The target is the phage transcriptional regulator AlpA from Ktedonobacter.

Target sequence: MSRTNRKVVTQEQPSVSYLTAPQVAAKLGLSRSQIYAMVAERSIPHYKIGGSIRFNPIEIDAWLSESQVPVAQ

Starting minibinder: SIEDEVFEKISKAKSDEEVFNIIQELVGKMDKKELREFAEKFAKKLKEKGYTKEANELENRLKKEPDMSPEELFAAIIVAAQKVFLALQ

In silico complex, binder last:
């Protein structure tokens, strides 16, 4: 297909843009070192993609919800 | 050696971010094989300097995960460097 039938622009499905460690650091207001420490400790959800580490922002948000310290009532 | 230079610069660092920048500058362009070799030499340097716990943690990670990617190796090195930086405070 790929040869040259020029593909119709894939229309459809916007994919989630996965984040780099610096981008997660900025998103969370943490240092890059803190993000890499959590990767090394396996305390933050992440993916090994080739030679890189990437983060699904939906999973990061869910993980943050689990990390919430409840308000004292 | 590069591990000597890394240790010396970490010992003079004033912040967690400075430690990160030292590691990135000195080893950030290394490939997977080079990073693993550096991590092993850095662990040995840490033992020589009395940071045996930090060195053993890094060595154990290297043994346990023989297939770490370059970015995972970089992260393991960062963790070790941060622990040494905190111990120096």
């Amino acid at each position: 297909m790929s040869r040259t039938n020029r593909k119709v622009v894939t229309q459809e499905q916007p994919s989630v843009s996965y984040l780099t460690a610096p981008q997660v650091a900025a998103k969370l207001g943490l240092s890059r070192s803190q993000i890499y420490a959590m990767v090394a400790e396996r305390s933050i959800p992440h993916y090994k993609i080739g030679g890189s580490i990437r983060f699904n922002p939906i999973e990061i948000d869910a993980w943050l919800s689990e990390s919430q310290v409840p308000v004292a009532q | 050696s590069i591990e000597d230079e890394v240790f010396e610069k970490i010992s003079k660092a004033k912040s967690d971010e400075e430690v990160f920048n030292i590691i990135q500058e000195l080893v950030g362009k290394m490939d997977k094989k080079e990073l693993r070799e550096f991590a092993e030499k850095f662990a040995k340097k840490l033992k020589e300097k009395g940071y045996t716990k930090e060195a053993n943690e890094l060595e154990n990670r290297l043994k346990k995960e023989p297939d770490m990617s370059p970015e995972e190796l970089f992260a393991a090195i960062i963790v070790a460097a941060q622990k040494v930086f905190l111990a120096l405070q």

All structures and binding effects described here were predicted by computation, and none was measured.

## Round 1: I78Q

The I78Q variant was predicted to interact less strongly than its parent, the starting design. Ile78, in the binder's fifth helix, had rested against target Ser33. With glutamine there, the complex could not be modelled reliably, so its new contacts were unknown. A polar amide may be a poor replacement for a hydrocarbon side chain where the two proteins meet. Ile78 was retained.

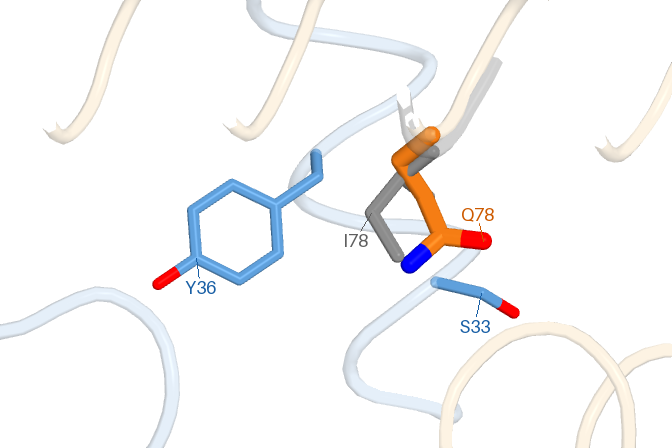
The I78Q substitution near target Ser33 and Tyr36, with the old side chain in gray, the new one in orange and target residues in blue. Dashes in these pictures mark polar contacts in a single prediction; the text goes by what most predictions agree on, which may be fewer bonds.

## Round 2: E65M

Once E65M was introduced, the modelled interaction weakened. Glu65, in the loop before the binder's fifth helix, had formed a salt bridge with target Arg42. The variant had no dependable binding geometry, but uncharged methionine cannot pair with arginine in that way, which plausibly explains the decline. The parent kept its glutamate.

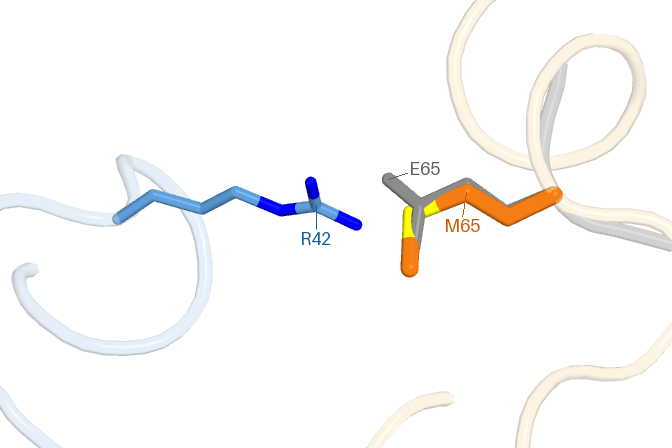
E65M beside target Arg42, with the variant superimposed on the parent's pose.

## Round 3: S69T

One would expect the S69T variant to bind more weakly than the parent. Ser69, in the same binder loop, had lain against target Gly51. Glycine lets a partner approach the backbone closely, and threonine's extra methyl group may have hindered that approach, although the variant's placement was too uncertain to tell. Ser69 stayed.

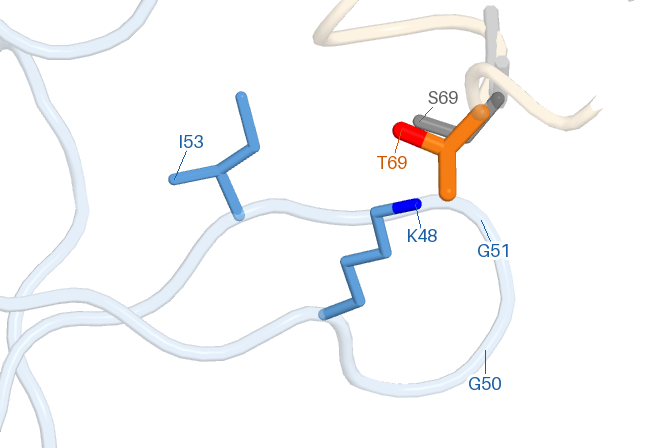
S69T with target Lys48, Gly50, Gly51 and Ile53.

## Round 4: A75N

A75N greatly weakened predicted binding. The methyl group of Ala75, in the binder's fifth helix, had sat against target Tyr36, and no trustworthy arrangement emerged with asparagine in its place. Asparagine is larger and needs hydrogen-bond partners, so it probably suited this close, nonpolar contact poorly. The substitution was dropped.

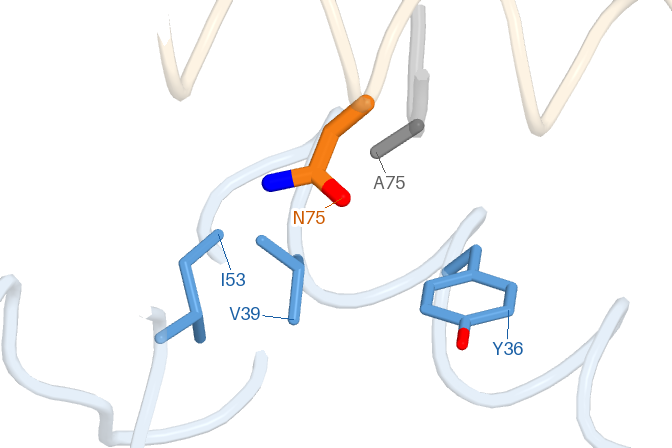
A75N with target Tyr36, Val39 and Ile53.

## Round 5: Q82W

The computed interaction of the Q82W variant gained strength over the parent. Gln82, late in the binder's fifth helix, had touched target Ser33, whereas tryptophan spread across Ser33, Gln34 and Ala37. Elsewhere, binder Ser69 gained a hydrogen bond to the backbone of target Gly51, while binder Pro70 and Phe74 lost contact with target Gly51 and Tyr36, respectively. Covering the target helix with a more hydrophobic side chain may have supplied the benefit. This variant became the parent.

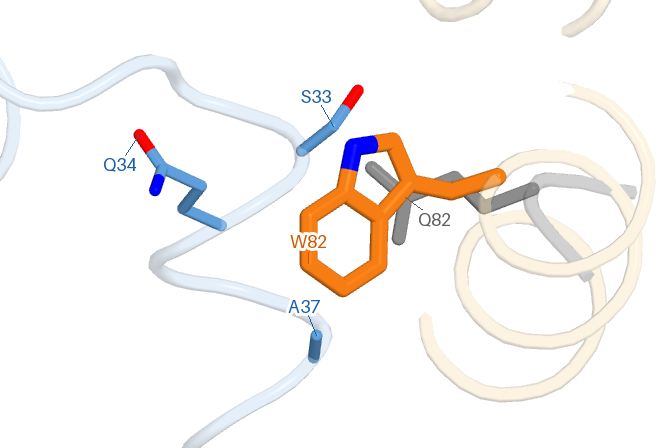
Q82W with target Ser33, Gln34 and Ala37.

## Round 6: V79L

With V79L in place, the predicted interaction strengthened. In the parent, Val79 of the fifth helix touched target Tyr36, Ala37 and Ala40. Leucine kept the alanine contacts and reached Glu41 instead of Tyr36. The binder's second helix also gained hydrogen bonds, from the backbones of Asp16 and Phe20 to target Ser33 and from Glu17 to the backbone of target Arg32. Leucine is longer than valine and more favorable in helices, so it may have seated the binder better over the small alanines. V79L was carried forward.

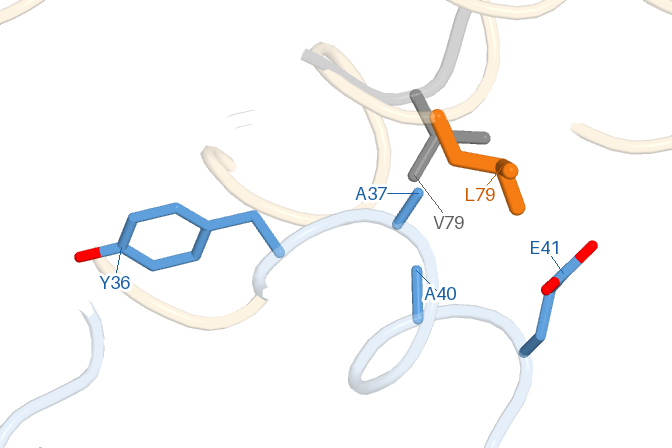
V79L with target Tyr36, Ala37, Ala40 and Glu41.

## Round 7: A75Y

The A75Y variant would be expected to bind far more weakly than the parent. It replaced the binder's small contact with target Tyr36 by a bulky ring, and the model no longer settled on a credible complex. Taken with A75N, this suggested that position 75 had little room for a larger side chain, whether amide or aromatic. Alanine remained.

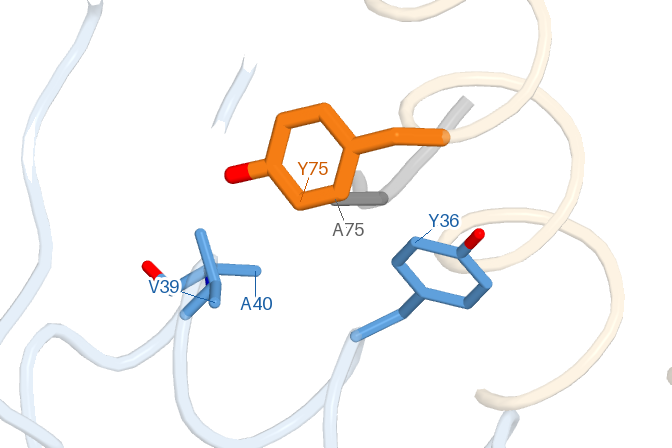
A75Y with target Tyr36, Val39 and Ala40.

## Round 8: E71D

E71D sharply reduced the computed binding strength. Glu71, early in the binder's fifth helix, had hydrogen-bonded to target Tyr36 and the backbone of Ile53 while lying against both residues. Aspartate kept the Ile53 interactions and touched Gly51 and Ser52, but lost Tyr36 entirely. Binder Ser69 also lost its hydrogen bond to target Gly51, although binder Ala75 gained contact with target Ala40. Since the charge was unchanged, the likely problem was reach: aspartate seemed too short to link the target's helix and strand. Glu71 was kept.

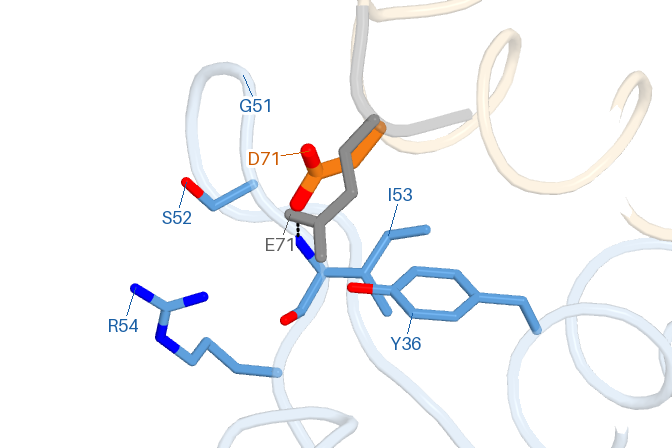
E71D with target Tyr36, Gly51, Ser52, Ile53 and Arg54.

## Round 9: E71Y

The modelled interaction of the E71Y variant lost much of the parent's strength. Tyrosine lay along target Gly51, Ser52 and Ile53 but reproduced neither glutamate's bond to Tyr36 nor its bond to the Ile53 backbone. Binder Ala75 again picked up target Ala40, while binder Ser69 came away from target Gly51 and binder Glu72 from target Ile53. Both replacements at position 71 thus pointed to a need for a hydrogen-bond acceptor of glutamate's length and shape. The parent was unchanged.

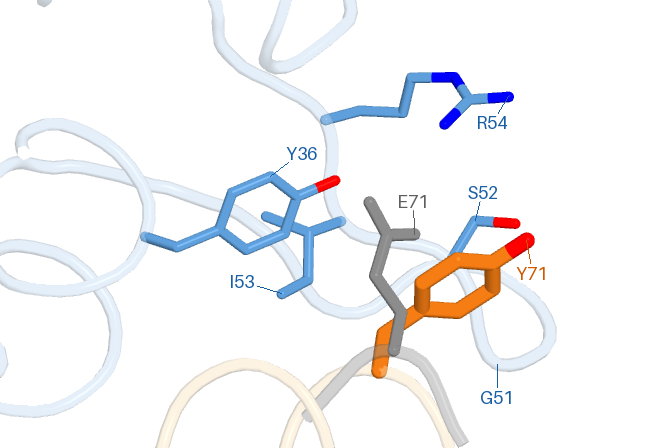
E71Y with target Tyr36, Gly51, Ser52, Ile53 and Arg54.

## Round 10: F20L and R61A

Once F20L and R61A were introduced together, the predicted interaction weakened greatly. Phe20, in the binder's second helix, had leaned against target Arg32 and Tyr36 and made a backbone hydrogen bond to Ser33. Leucine touched the same residues without that bond. Arg61, in the fourth helix, had contacted target Ala40 and hydrogen-bonded to its backbone, whereas alanine made no lasting contact.

Binder Glu17 and Ser69 also lost their hydrogen bonds to the target backbone, and a new salt bridge between binder Glu72 and target Arg42 evidently did not compensate. Either substitution could have been responsible, and neither was kept.

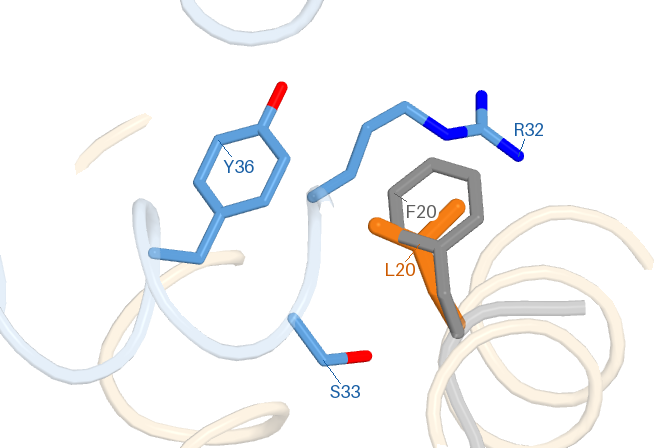
F20L with target Arg32, Ser33 and Tyr36.

## Round 11: F20Y

One would expect the F20Y variant to bind about as tightly as the parent. Tyrosine preserved phenylalanine's contacts with target Arg32 and Tyr36 and the backbone hydrogen bond to Ser33. Its hydroxyl found no new partner on the target, so the shared aromatic ring appeared to do the same job in both. The parent retained Phe20.

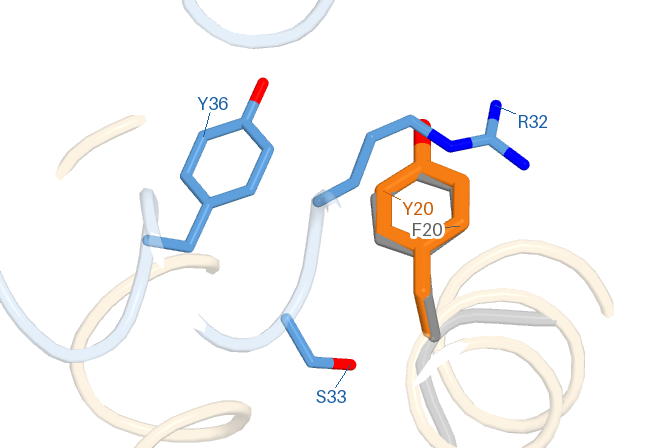
F20Y with target Arg32, Ser33 and Tyr36.

## Round 12: W82L

W82L strengthened predicted binding. In the parent, binder Trp82 lay against target Gln34 and Ala37, while leucine touched only Ser33, as the original glutamine had. The contacts alone did not explain the gain. Since tryptophan and leucine both improved on glutamine, hydrophobic character may have mattered more here than broad coverage, with leucine fitting more easily. The Leu82 variant became the parent.

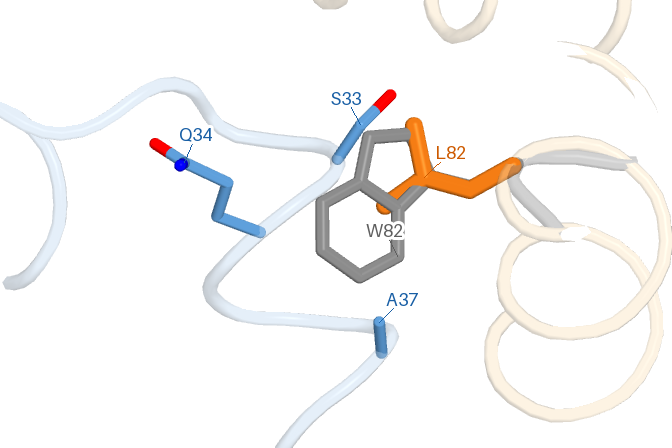
W82L with target Ser33, Gln34 and Ala37.

## Round 13: M68L and A75G

The variant combining M68L and A75G lost computed binding strength against the parent. In the binder loop, methionine and leucine at position 68 each only grazed target Lys48. Ala75 had nestled against target Tyr36 and Val39, but glycine merely brushed Tyr36 and Ala40. Removing the methyl group could have left a gap and loosened the helix, although the pairing prevented blaming A75G alone. Both were discarded.

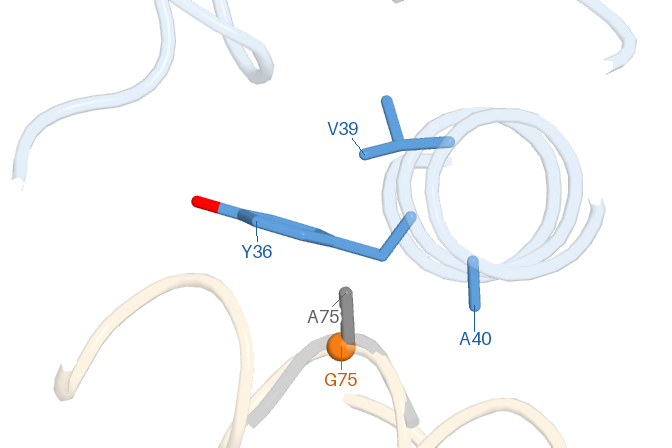
A75G with target Tyr36, Val39 and Ala40.

## Round 14: D16E

After D16E was introduced, the modelled interaction weakened. Asp16, in the binder's second helix, had made a backbone hydrogen bond to target Ser33. Glutamate kept it, added hydrogen bonds to Ser31 and Gln34, and rested against Gln34, so the contacts offered no explanation for the loss. In general, exposed hydrogen bonds may not repay the cost of displacing water and immobilizing a longer side chain. Asp16 stayed.

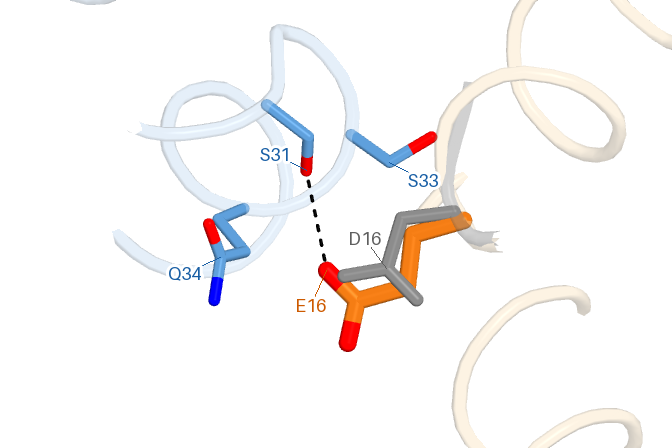
D16E with target Ser31, Ser33 and Gln34.

## Round 15: R61Y and F74V

The variant carrying R61Y and F74V would be expected to bind more weakly than the parent. Tyrosine at binder position 61 removed a positive charge near target Arg42 and touched Ala40, but gave up arginine's hydrogen bond to the Ala40 backbone. In the fifth helix, Phe74 lay against target Tyr36 in this parent, whereas the smaller valine had no stable contact. These losses may have outweighed any relief from charge repulsion, though their separate effects were unresolved. Neither substitution was adopted.

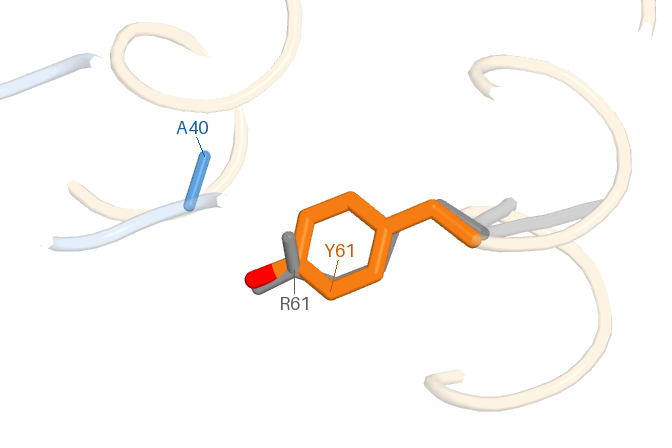
R61Y beside target Ala40.

## Round 16: E72F and K83R

Together, E72F and K83R, both in the binder's fifth helix, strengthened predicted binding. Glu72 had touched target Lys48 and Ile53 and formed a salt bridge with Lys48. Phenylalanine gave up the bridge but still touched both residues and extended to Val39 and His46, a patch offering nonpolar surface to a ring. Lys83 had hardly reached target Glu41, whereas arginine formed a salt bridge with it.

Binder Asp67 lost its backbone hydrogen bond to target Lys48. The added hydrophobic contact, the new charge pair or both could account for the net gain, and the two substitutions entered the parent together.

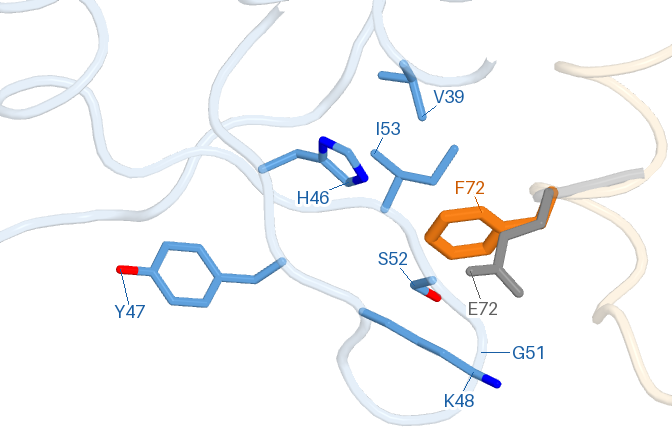
E72F with target Val39, His46, Tyr47, Lys48, Gly51, Ser52 and Ile53.

## Round 17: F20Q and L79R

The variant with F20Q and L79R was predicted to interact far less strongly than the parent. Binder Phe20 had covered target Arg32 and Tyr36, and binder Leu79 had covered target Ala37, Ala40 and Glu41. The variant could not be positioned with any certainty. Making both hydrophobic contacts polar probably disrupted the fit, even with Glu41 nearby as a possible partner for arginine, but the share of each substitution was unknown. Both were rejected.

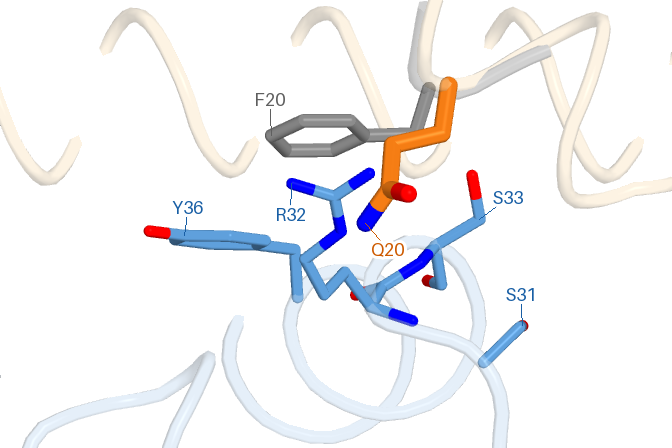
F20Q with target Ser31, Arg32, Ser33 and Tyr36, the variant superimposed on the parent's pose.

## The resulting design

The best design overall came from round 16 and differed from the start by E72F, V79L, Q82L and K83R. It was predicted to bind far better than the starting design, with a confidently modelled interface.

Final sequence: SIEDEVFEKISKAKSDEEVFNIIQELVGKMDKKELREFAEKFAKKLKEKGYTKEANELENRLKKEPDMSPEFLFAAIILAALRVFLALQ

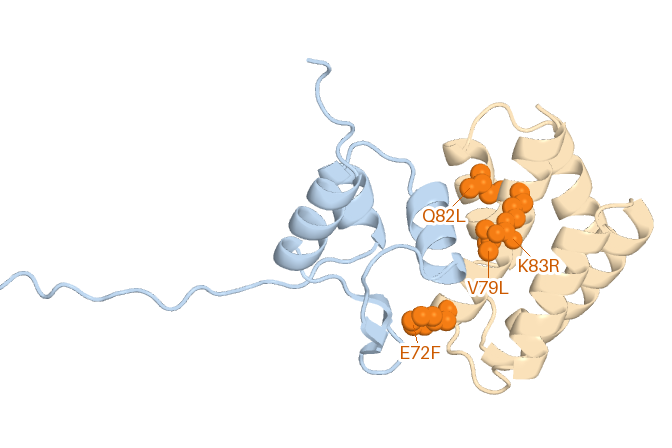
The whole final complex, with the target in pale blue, the binder in pale orange and the side chains that differ from the start as orange spheres.

## What the predictions favor

The predictions favor a binder that lays a largely hydrophobic helix along the target helix running from Arg32 to Glu41, with Tyr36 at the center. On the binder, that means a small alanine at position 75, isoleucine at 78, and leucines at 79 and 82. Phenylalanine or tyrosine at 20 suits target Arg32 and Tyr36, and binder Phe74 adds to the cover on Tyr36. Binder Phe72, over target Val39, His46, Lys48 and Ile53, and binder Arg83, opposite target Glu41, were favored as a pair.

The favored polar contacts depend on placement. Binder Glu71 links target Tyr36 to the Ile53 backbone, Ser69 fits against target Gly51, and Glu65 pairs with target Arg42. Binder Arg61 bonds to the target's Ala40 backbone, though it was only ever replaced alongside another residue.

The predictions argue against enlarging binder positions 69 or 75, shortening Glu71 or making it aromatic, removing the charge at 65, lengthening Asp16, and putting polar side chains into the hydrophobic contacts. Additional contacts alone were no guarantee of tighter predicted binding.